# Designing a Helical Binder for an Acidic and Greasy Site on a Bacterial Efflux Transporter

The target is the efflux RND transporter permease subunit from bacteria, shown here as a stretch that may be one domain of it. Transporters of this family pump drugs and other compounds out of the cell. The binder is a small helical protein of 90 residues. All structures and binding outcomes here are computed; however plausible, none has been measured.

The site poses a mixed chemical problem. Acidic side chains sit beside small apolar ones, with basic residues at another edge. A binder must cover the apolar patches while giving the charged and polar groups suitable partners.

Target sequence: VRASQDVPLDVFPEFAPPMVEVQTEAPGLSTEEVEALVTTPLEVAVNGTPGLSTLRSKSVLGLSSVQLIFREGTDVVRARQLVQERIAIAAPRL

Starting binder sequence: LSKESLRAYTAVARFYMLLQAAPGKSLEEAKRIADEKYGKGEFDRHMRRLKRVAERYGISLEELIKRLSSEEEFFDFMREFLKMIKKKDQ

Structure prediction before any mutation:
């Protein structure tokens, strides 16, 4: 049920903090099921990632989106790796 | 799973996230941090939801909060809780 996709970092001339988005397809799950069983566990897993400024999420029918916005100056490649590692560690425990 | 059971599962996880923001701190400190970050009264709102979950499933609120004291306990509890809510929905 898990799928991971990278979204390009949006860069604006005035302010463009690094961002990592985790999208997970969950076919057959209602919005409430996506939120409880996919989105929230992902949020717990990535909460506390070094450099994380803002954690946002959206759960819809069959799809979870978790957006992590990092402090300016954060290496986005390293941030993606840390997020992927945290998710990999947490997934079997749930 | 019923919508109510799913909301209960989410409510426990959301409260744990407030505790994650204040690692090793008292509940009073966690309340201060959460209210500053999310708005006055938000910690109490999440606590009230947790209390309702505890009552619905017959869990001492004190014990429930204790199970959320570490990441290891949290994941252990959530696996146990999922079984509990599945059984209640049957």
């Amino acid at each position: 049920v898990r799928a991971s996709q990278d979204v390009p970092l949006d860069v604006f001339p005035e302010f463009a903090p690094p961002m990592v988005e985790v999208q997970t397809e969950a076919p057959g799950l209602s919005t409430e099921e996506v939120e409880a069983l996919v989105t929230t566990p992902l949020e717990v897993a990535v909460n506390g990632t070094p450099g994380l400024s803002t954690l946002r999420s959206k759960s819809v029918l069959g799809l979870s989106s978790v957006q992590l916005i990092f402090r300016e100056g954060t290496d986005v490649v390293r941030a993606r790796q840390l997020v992927q590692e945290r998710i990999a560690i947490a997934a079997p425990r749930l | 799973l019923s919508k109510e059971s799913l909301r209960a599962y989410t409510a426990v996880a959301r409260f744990y996230m407030l505790l994650q923001a204040a690692p090793g701190k008292s509940l009073e400190e966690a309340k201060r941090i959460a209210d500053e970050k999310y708005g006055k009264g938000e910690f109490d709102r999440h606590m009230r939801r947790l209390k309702r979950v505890a009552e619905r499933y017959g869990i001492s609120l004190e014990e429930l909060i204790k199970r959320l004291s570490s990441e290891e306990e949290f994941f252990d509890f959530m696996r146990e809780f999922l079984k509990m809510i599945k059984k209640k929905d049957q």

On the target, helices supply E32, E33, E35, A36, L37, T40, P41, E43, V44, A45, N47, R86, A90 and R93. Strand residues S53 and S57 and loop residue L94 complete the site.

The binder answers with two helices. On helix 1, L6, Y9, A13, Y16 and M17 pack against the target, R14 forms salt bridges with E35 and E43, and Q20 hydrogen-bonds to N47 and to the backbone of V44. On helix 5, F74 and F75 cover apolar surface, and R79 hydrogen-bonds to the backbone of R93.

Each variant below changes the working design, meaning the best predicted binder so far. Try to guess each outcome from the old contacts before reading on.

## T10V with I85L

T10, on binder helix 1, lies close to target residues E35, A36 and T40 but makes only slight contact. I85, on helix 5, has no steady target contact. The substitutions put valine at 10 and leucine at 85.

This variant is a better predicted binder and becomes the working design. V10 now packs against E35 and A36, while L85 still has no steady contact. An apolar valine plausibly suits the surface beside A36, but the two substitutions came together, so the gain cannot be assigned to either.

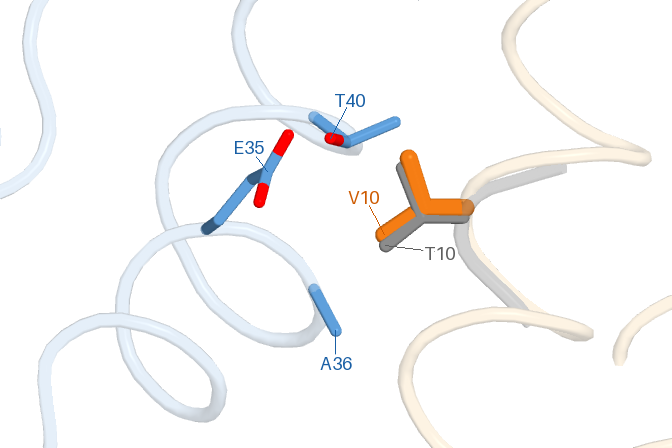
Close-up of T10V, with the old side chain in gray, the new one in orange and target residues E35, A36 and T40 in blue. The close-ups each come from a single predicted structure, whose polar contacts are dashed; the text follows the consensus of the predictions, so the two can differ.

## R79W

R79, on binder helix 5, uses its side chain to hydrogen-bond to the backbone of target residue R93. The substitution replaces this long, charged side chain with a large aromatic one.

The variant is a poorer predicted binder, so R79 stays. W79 finds no steady target contact. The likely cost is the lost hydrogen bond, which tryptophan's bulk does not replace here.

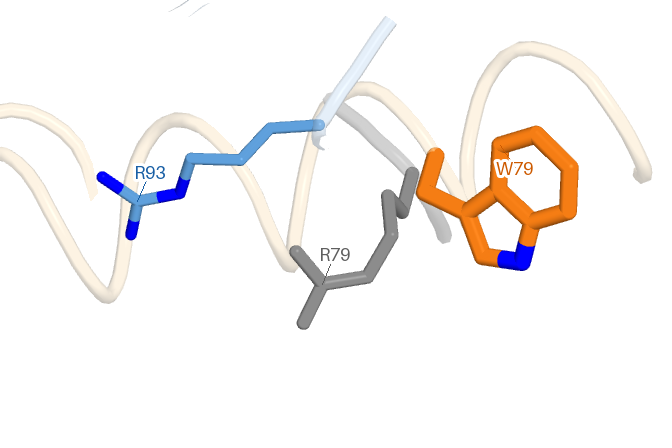
Close-up of R79W beside target residue R93.

## Q20H

Q20 sits near the end of binder helix 1. Its side chain hydrogen-bonds to the backbone of V44 and to N47 on the target, and also packs against N47. Histidine is polar too, but differently shaped.

The variant is a much poorer predicted binder, and the working design is unchanged. H20 makes no steady target contact, although F75 gains packing on V44. Being polar is apparently not enough: the shorter reach of histidine may explain the lost contacts.

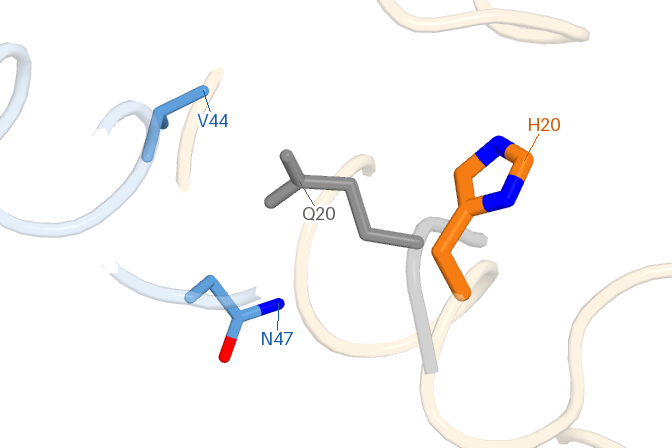
Close-up of Q20H with target residues V44 and N47.

## M17K with R79Q

M17, on binder helix 1, packs against target residues E43, V44 and N47, and its backbone hydrogen-bonds to N47. R79 holds the backbone of R93 from helix 5. This variant brings lysine to 17 and glutamine to 79.

It is a much poorer predicted binder and is set aside. The model does not place either new side chain reliably, so there are no new contacts to interpret. A charge at 17 may fit poorly against V44, but the pair does not show how much of the loss belongs to each position.

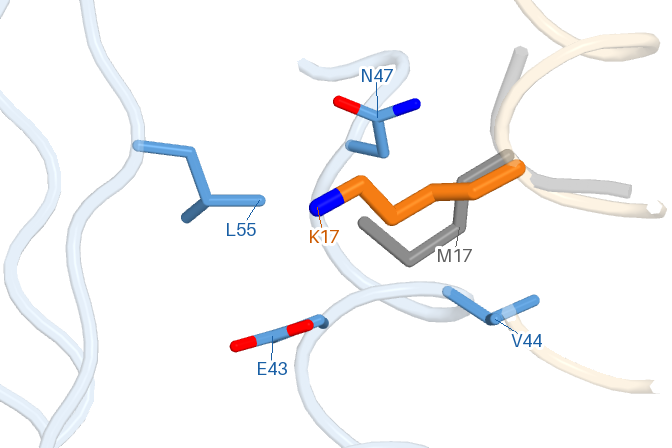
Close-up of M17K among target residues E43, V44, N47 and L55.

## Q20Y with K37T

Q20 still hydrogen-bonds to N47 and to the backbone of V44. K37, on binder helix 2, only grazes target residue S53. Tyrosine enters at 20 and threonine at 37.

The result is a much poorer predicted binder, and Q20 and K37 remain. Y20 packs against N47 and G48 but loses both of glutamine's hydrogen bonds. T37 has no steady contact, and R79 also loses its bond to the backbone of R93. The larger aromatic ring probably cannot stand in for glutamine's polar contacts, though K37T could contribute to the loss.

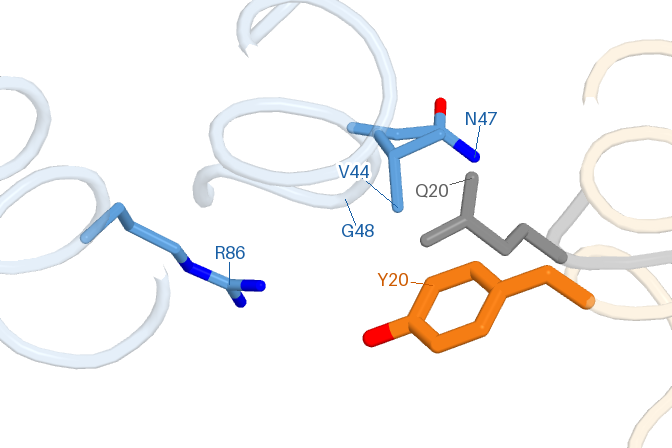
Close-up of Q20Y with target residues V44, N47, G48 and R86.

## M17E

Here M17 changes alone. In the working design it packs on target residues E43, V44 and N47 and makes its backbone hydrogen bond to N47. Glutamate replaces a flexible, uncharged side chain with an acidic one.

This is a much poorer predicted binder, so methionine is kept. The predicted pose is too uncertain to supply contacts for E17. A plausible reason is that a negative charge is unwelcome beside E43, which is acidic itself.

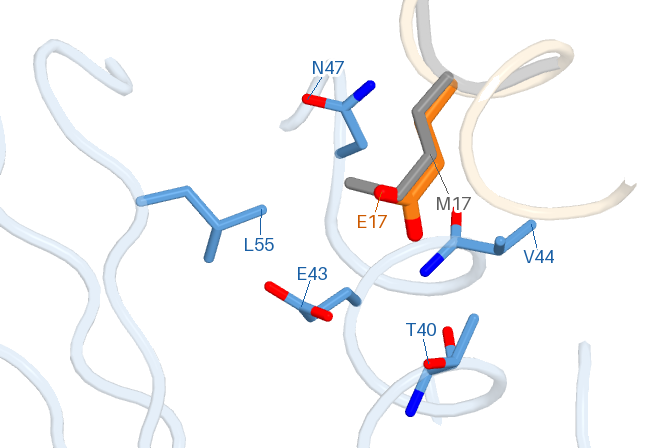
Close-up of M17E, laid onto the earlier design's pose, with target residues T40, E43, V44, N47 and L55.

## R14Q

R14 sits mid-way along the contact face of binder helix 1, where it forms salt bridges with target residues E35 and E43. Glutamine keeps some polarity but removes the positive charge.

The variant is a poorer predicted binder, and R14 stays in the working design. Q14 has no steady target contact. The simplest inference is that two acidic neighbors favor a positive charge, which glutamine lacks.

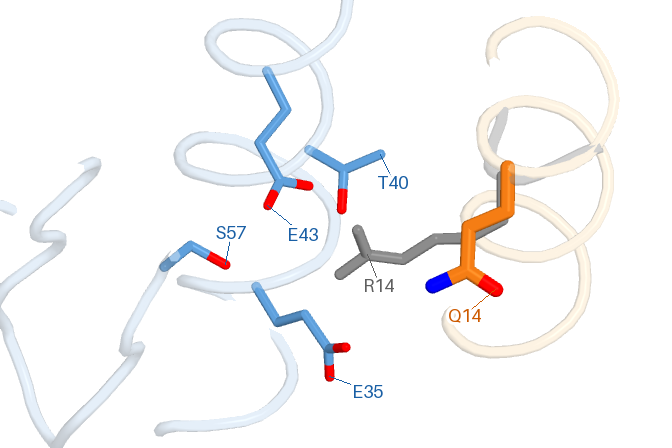
Close-up of R14Q with target residues E35, T40, E43 and S57.

## R14I with R79N

Two arginines change together. R14 bridges E35 and E43 on the target, while R79 hydrogen-bonds to the backbone of R93. Isoleucine at 14 is apolar; asparagine at 79 is polar but short and uncharged.

The variant is a much poorer predicted binder and is not carried forward. Neither new side chain has a reliable predicted placement. Removing the charge at 14 is a likely part of the problem, but this pair alone cannot divide the blame.

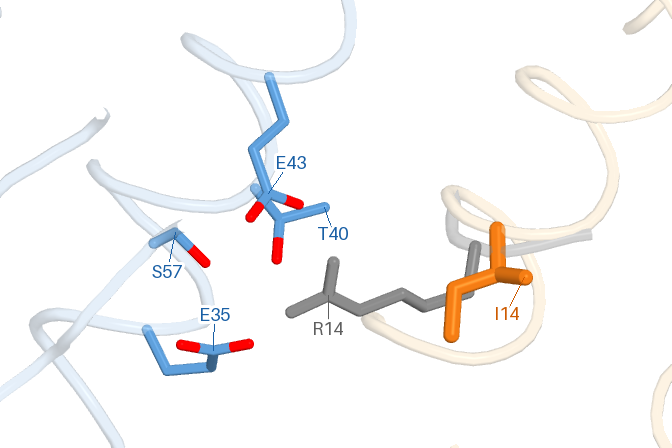
Close-up of R14I with target residues E35, T40, E43 and S57.

## Y9I

Y9, on binder helix 1, packs against target residue A36. The substitution trades a large aromatic side chain for a smaller, branched aliphatic one.

The variant is a better predicted binder and becomes the working design. I9 still packs on A36. Elsewhere, A13 gains packing on T40, and both Q20 and F75 gain packing on V44, while M17 loses packing on N47. The smaller side chain may let the neighboring contacts settle more closely.

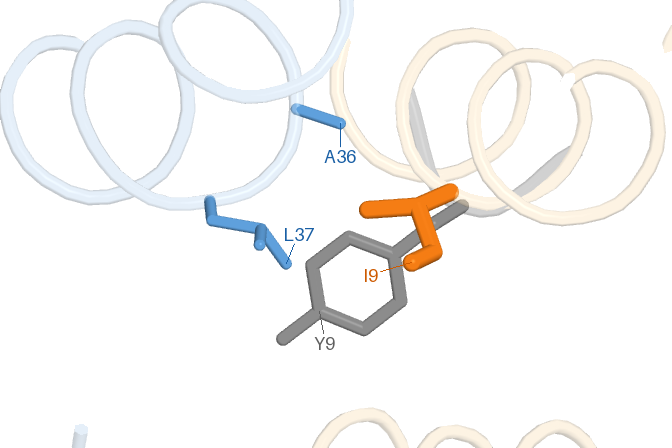
Close-up of Y9I with target residues A36 and L37.

## L82R

L82, on binder helix 5, only brushes target residue L37. Arginine makes this position longer and positively charged.

This too is a better predicted binder, and R82 joins the working design. Its contacts remain slight, now touching L37 and L94. They do not explain the improvement.

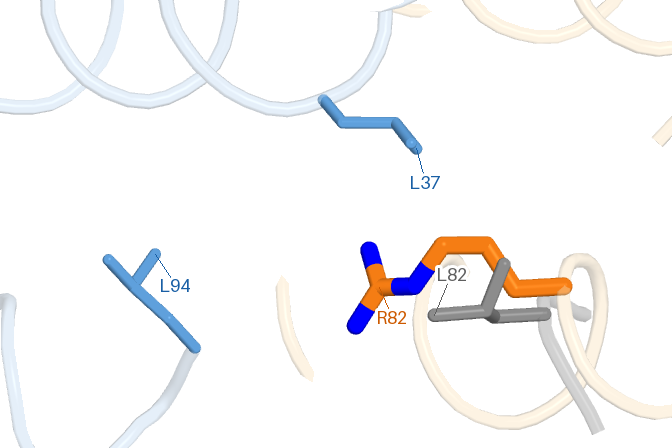
Close-up of L82R with target residues L37 and L94.

## R14H

R14 retains its salt bridges with E35 and E43. Histidine is smaller than arginine and less reliably charged, but it can still hydrogen-bond.

The variant is a poorer predicted binder, so arginine stays. H14 hydrogen-bonds to E43 but has no listed contact with E35. L6 gains packing on L37 and M17 on N47; Q20 loses packing on V44, and F75 loses packing on P41 and V44. One polar partner probably does not repay the loss of arginine's two salt bridges.

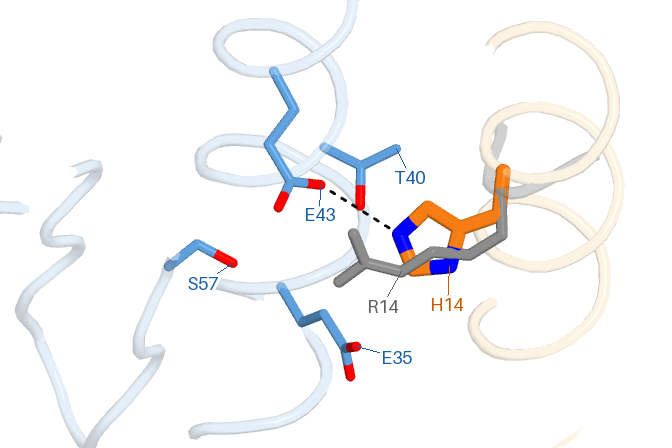
Close-up of R14H with target residues E35, T40, E43 and S57.

## V10K with M17L

V10 packs on target residues E35 and A36; M17 packs on E43 and V44. Lysine at 10 introduces a positive charge near an acidic residue, while leucine at 17 keeps the side chain apolar.

The variant is a poorer predicted binder, and V10 and M17 remain. Yet K10 forms a salt bridge with E35 and packs on it, L17 packs on E43, V44 and N47, and L6 gains packing on L37. K10 does lose the packing on A36, but the contacts as a whole do not account for the decline, and the pair leaves its source open.

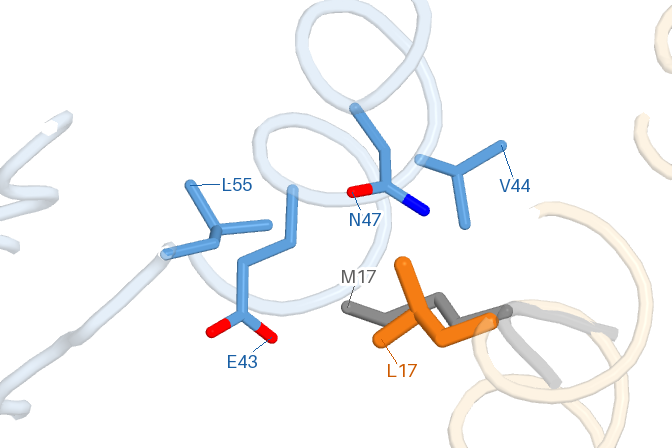
Close-up of M17L with target residues E43, V44, N47 and L55.

## A13V with E72D

A13, on binder helix 1, packs on target residue T40. E72, on helix 5, lies near R93 with only slight contact. Valine adds bulk at 13; aspartate keeps the negative charge at 72 on a shorter side chain.

This is a much poorer predicted binder, and the working design stands. V13 still packs on T40, and D72 forms a salt bridge with R93. L6 also gains packing on L37 and M17 on N47. However, Q20 loses its hydrogen bonds to N47 and the backbone of V44, along with its packing on V44. Extra bulk at 13 may disturb the fit of helix 1, though E72D cannot be excluded as a cause.

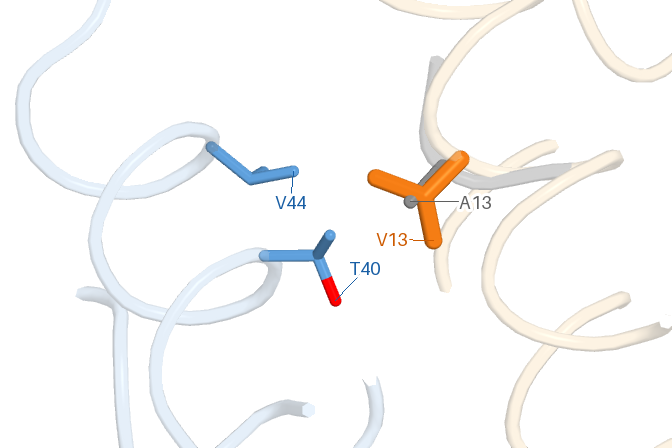
Close-up of A13V with target residues T40 and V44.

## A13N with Q20F

A13 packs on T40, while Q20 hydrogen-bonds to N47 and the backbone of V44 and packs on both residues. Asparagine makes 13 larger and polar; phenylalanine makes 20 aromatic and removes its hydrogen-bonding groups.

The outcome is a much poorer predicted binder, so both original residues stay. N13 hydrogen-bonds to T40 and packs on T40 and V44. F20 packs on N47 and G48 without glutamine's hydrogen bonds, and F75 loses packing on P41 and L94. Losing the polar side chain at 20 is a plausible cause, but the two effects are not separated.

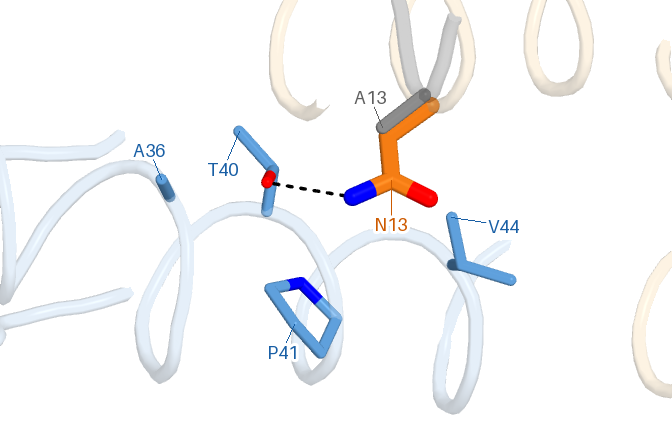
Close-up of A13N with target residues A36, T40, P41 and V44.

## K3H

K3, near the start of binder helix 1, lightly touches target residue E32. Histidine is shorter and aromatic, but still able to hydrogen-bond.

The variant is about the same as a predicted binder, and K3 is kept. H3 hydrogen-bonds to E32 and packs on it. Better-defined contact at this edge evidently need not bring a predicted gain.

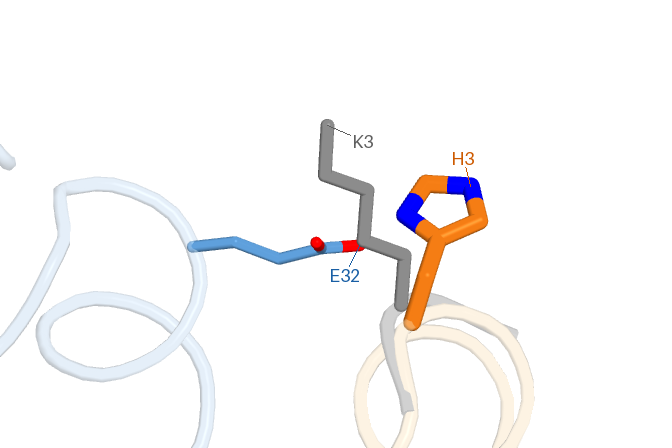
Close-up of K3H with target residue E32.

## R7A

R7 is on binder helix 1 but has no steady target contact. Alanine removes most of its side chain and its charge.

Again the variant is about the same as a predicted binder, and R7 stays. A7 has no steady contact either, which fits the small effect.

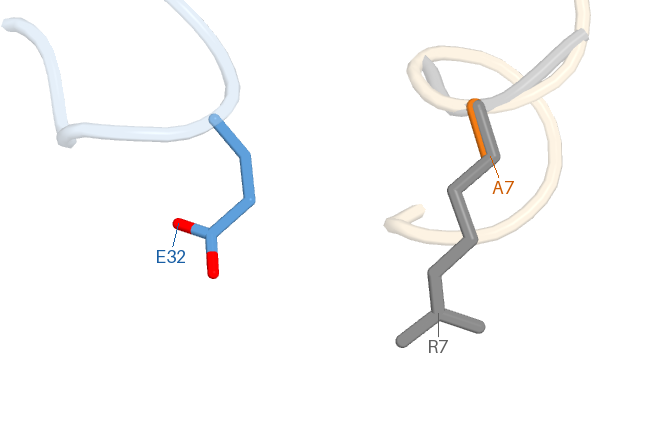
Close-up of R7A with target residue E32.

## R14H with E71D

R14 forms salt bridges with target residues E35 and E43. On helix 5, E71 does the same with target residues R86 and R93. Histidine replaces the arginine, and aspartate shortens the acidic side chain at 71.

The variant is a much poorer predicted binder and is set aside. H14 hydrogen-bonds to E43, but D71 has no steady target contact. L6 gains packing on L37 and M17 on N47, while A13 loses packing on T40 and Q20 loses its contacts with V44. R14H alone gave a smaller decline, so E71D probably adds to the loss, perhaps because aspartate is too short to keep the salt bridges.

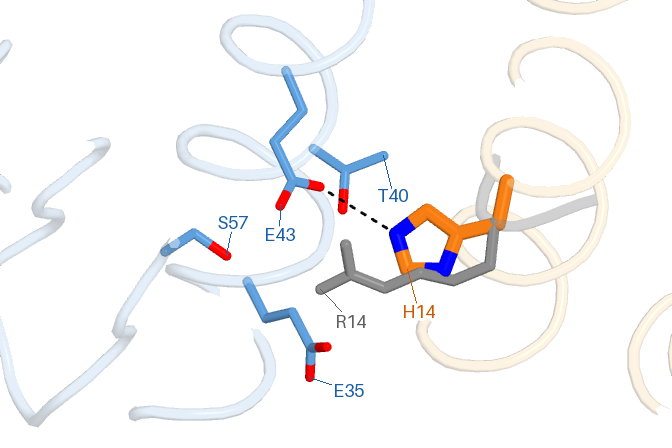
Close-up of R14H, from the variant that also carries E71D, with target residues E35, T40, E43 and S57.

## R14I

Now isoleucine replaces R14 alone, exchanging the salt bridges to E35 and E43 for an apolar side chain.

The variant is a much poorer predicted binder, and R14 remains. I14 has no steady target contact. M17 gains packing on N47, but Q20 loses its contacts with V44 and F75 loses packing on P41. An uncharged, apolar side chain is a poor match for two acidic neighbors.

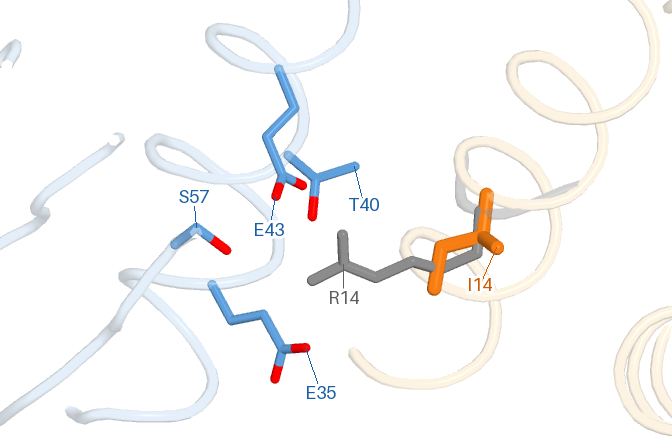
Close-up of R14I, as a single substitution, with target residues E35, T40, E43 and S57.

## The final design

The overall best is the working design that carries T10V, I85L, Y9I and L82R. It is a far better predicted binder than the starting design, and its interface is modelled with confidence.

Final binder sequence: LSKESLRAIVAVARFYMLLQAAPGKSLEEAKRIADEKYGKGEFDRHMRRLKRVAERYGISLEELIKRLSSEEEFFDFMREFRKMLKKKDQ

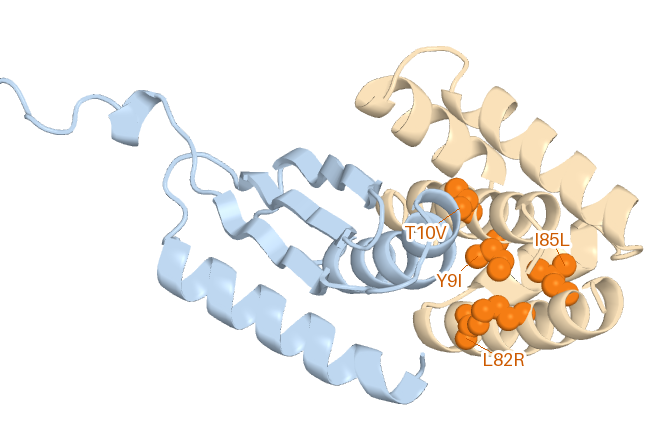
The whole final complex, with the target in pale blue, the binder in pale orange and the side chains that differ from the start as orange spheres.

## What this target wants from a binder

The predictions favor a helix 1 that alternates apolar packing with a few well-placed polar contacts. Position 14 gives the clearest lesson: keep arginine between E35 and E43. Glutamine, histidine and isoleucine are all poorer there, each tested alone.

Position 20 favors glutamine, which reaches both N47 and the backbone of V44. Histidine alone is much poorer; tyrosine and phenylalanine also do badly, though each came with another substitution. At 17, keep an uncharged, flexible methionine against V44 and avoid glutamate. Lysine and leucine are less certain, having been tested only in pairs.

Near A36, isoleucine is favored over tyrosine at 9. Valine at 10 packs well, but its own contribution is unproven. Small alanine at 13 is the safer choice, since both larger replacements appeared in much poorer pairs.

On helix 5, R79 is worth keeping for the backbone of R93, and glutamate at 71 appears to suit R86 and R93. F74 and F75 cover apolar surface around V44, but neither was varied. Arginine at 82 is favored for reasons the contacts do not reveal, while positions 3 and 7 tolerate the changes tried.

The broader lesson is to match charge and size to the immediate neighbors, and to protect the contacts already in place. A new salt bridge or hydrogen bond does not guarantee a better predicted binder if the rest of the interface pays for it.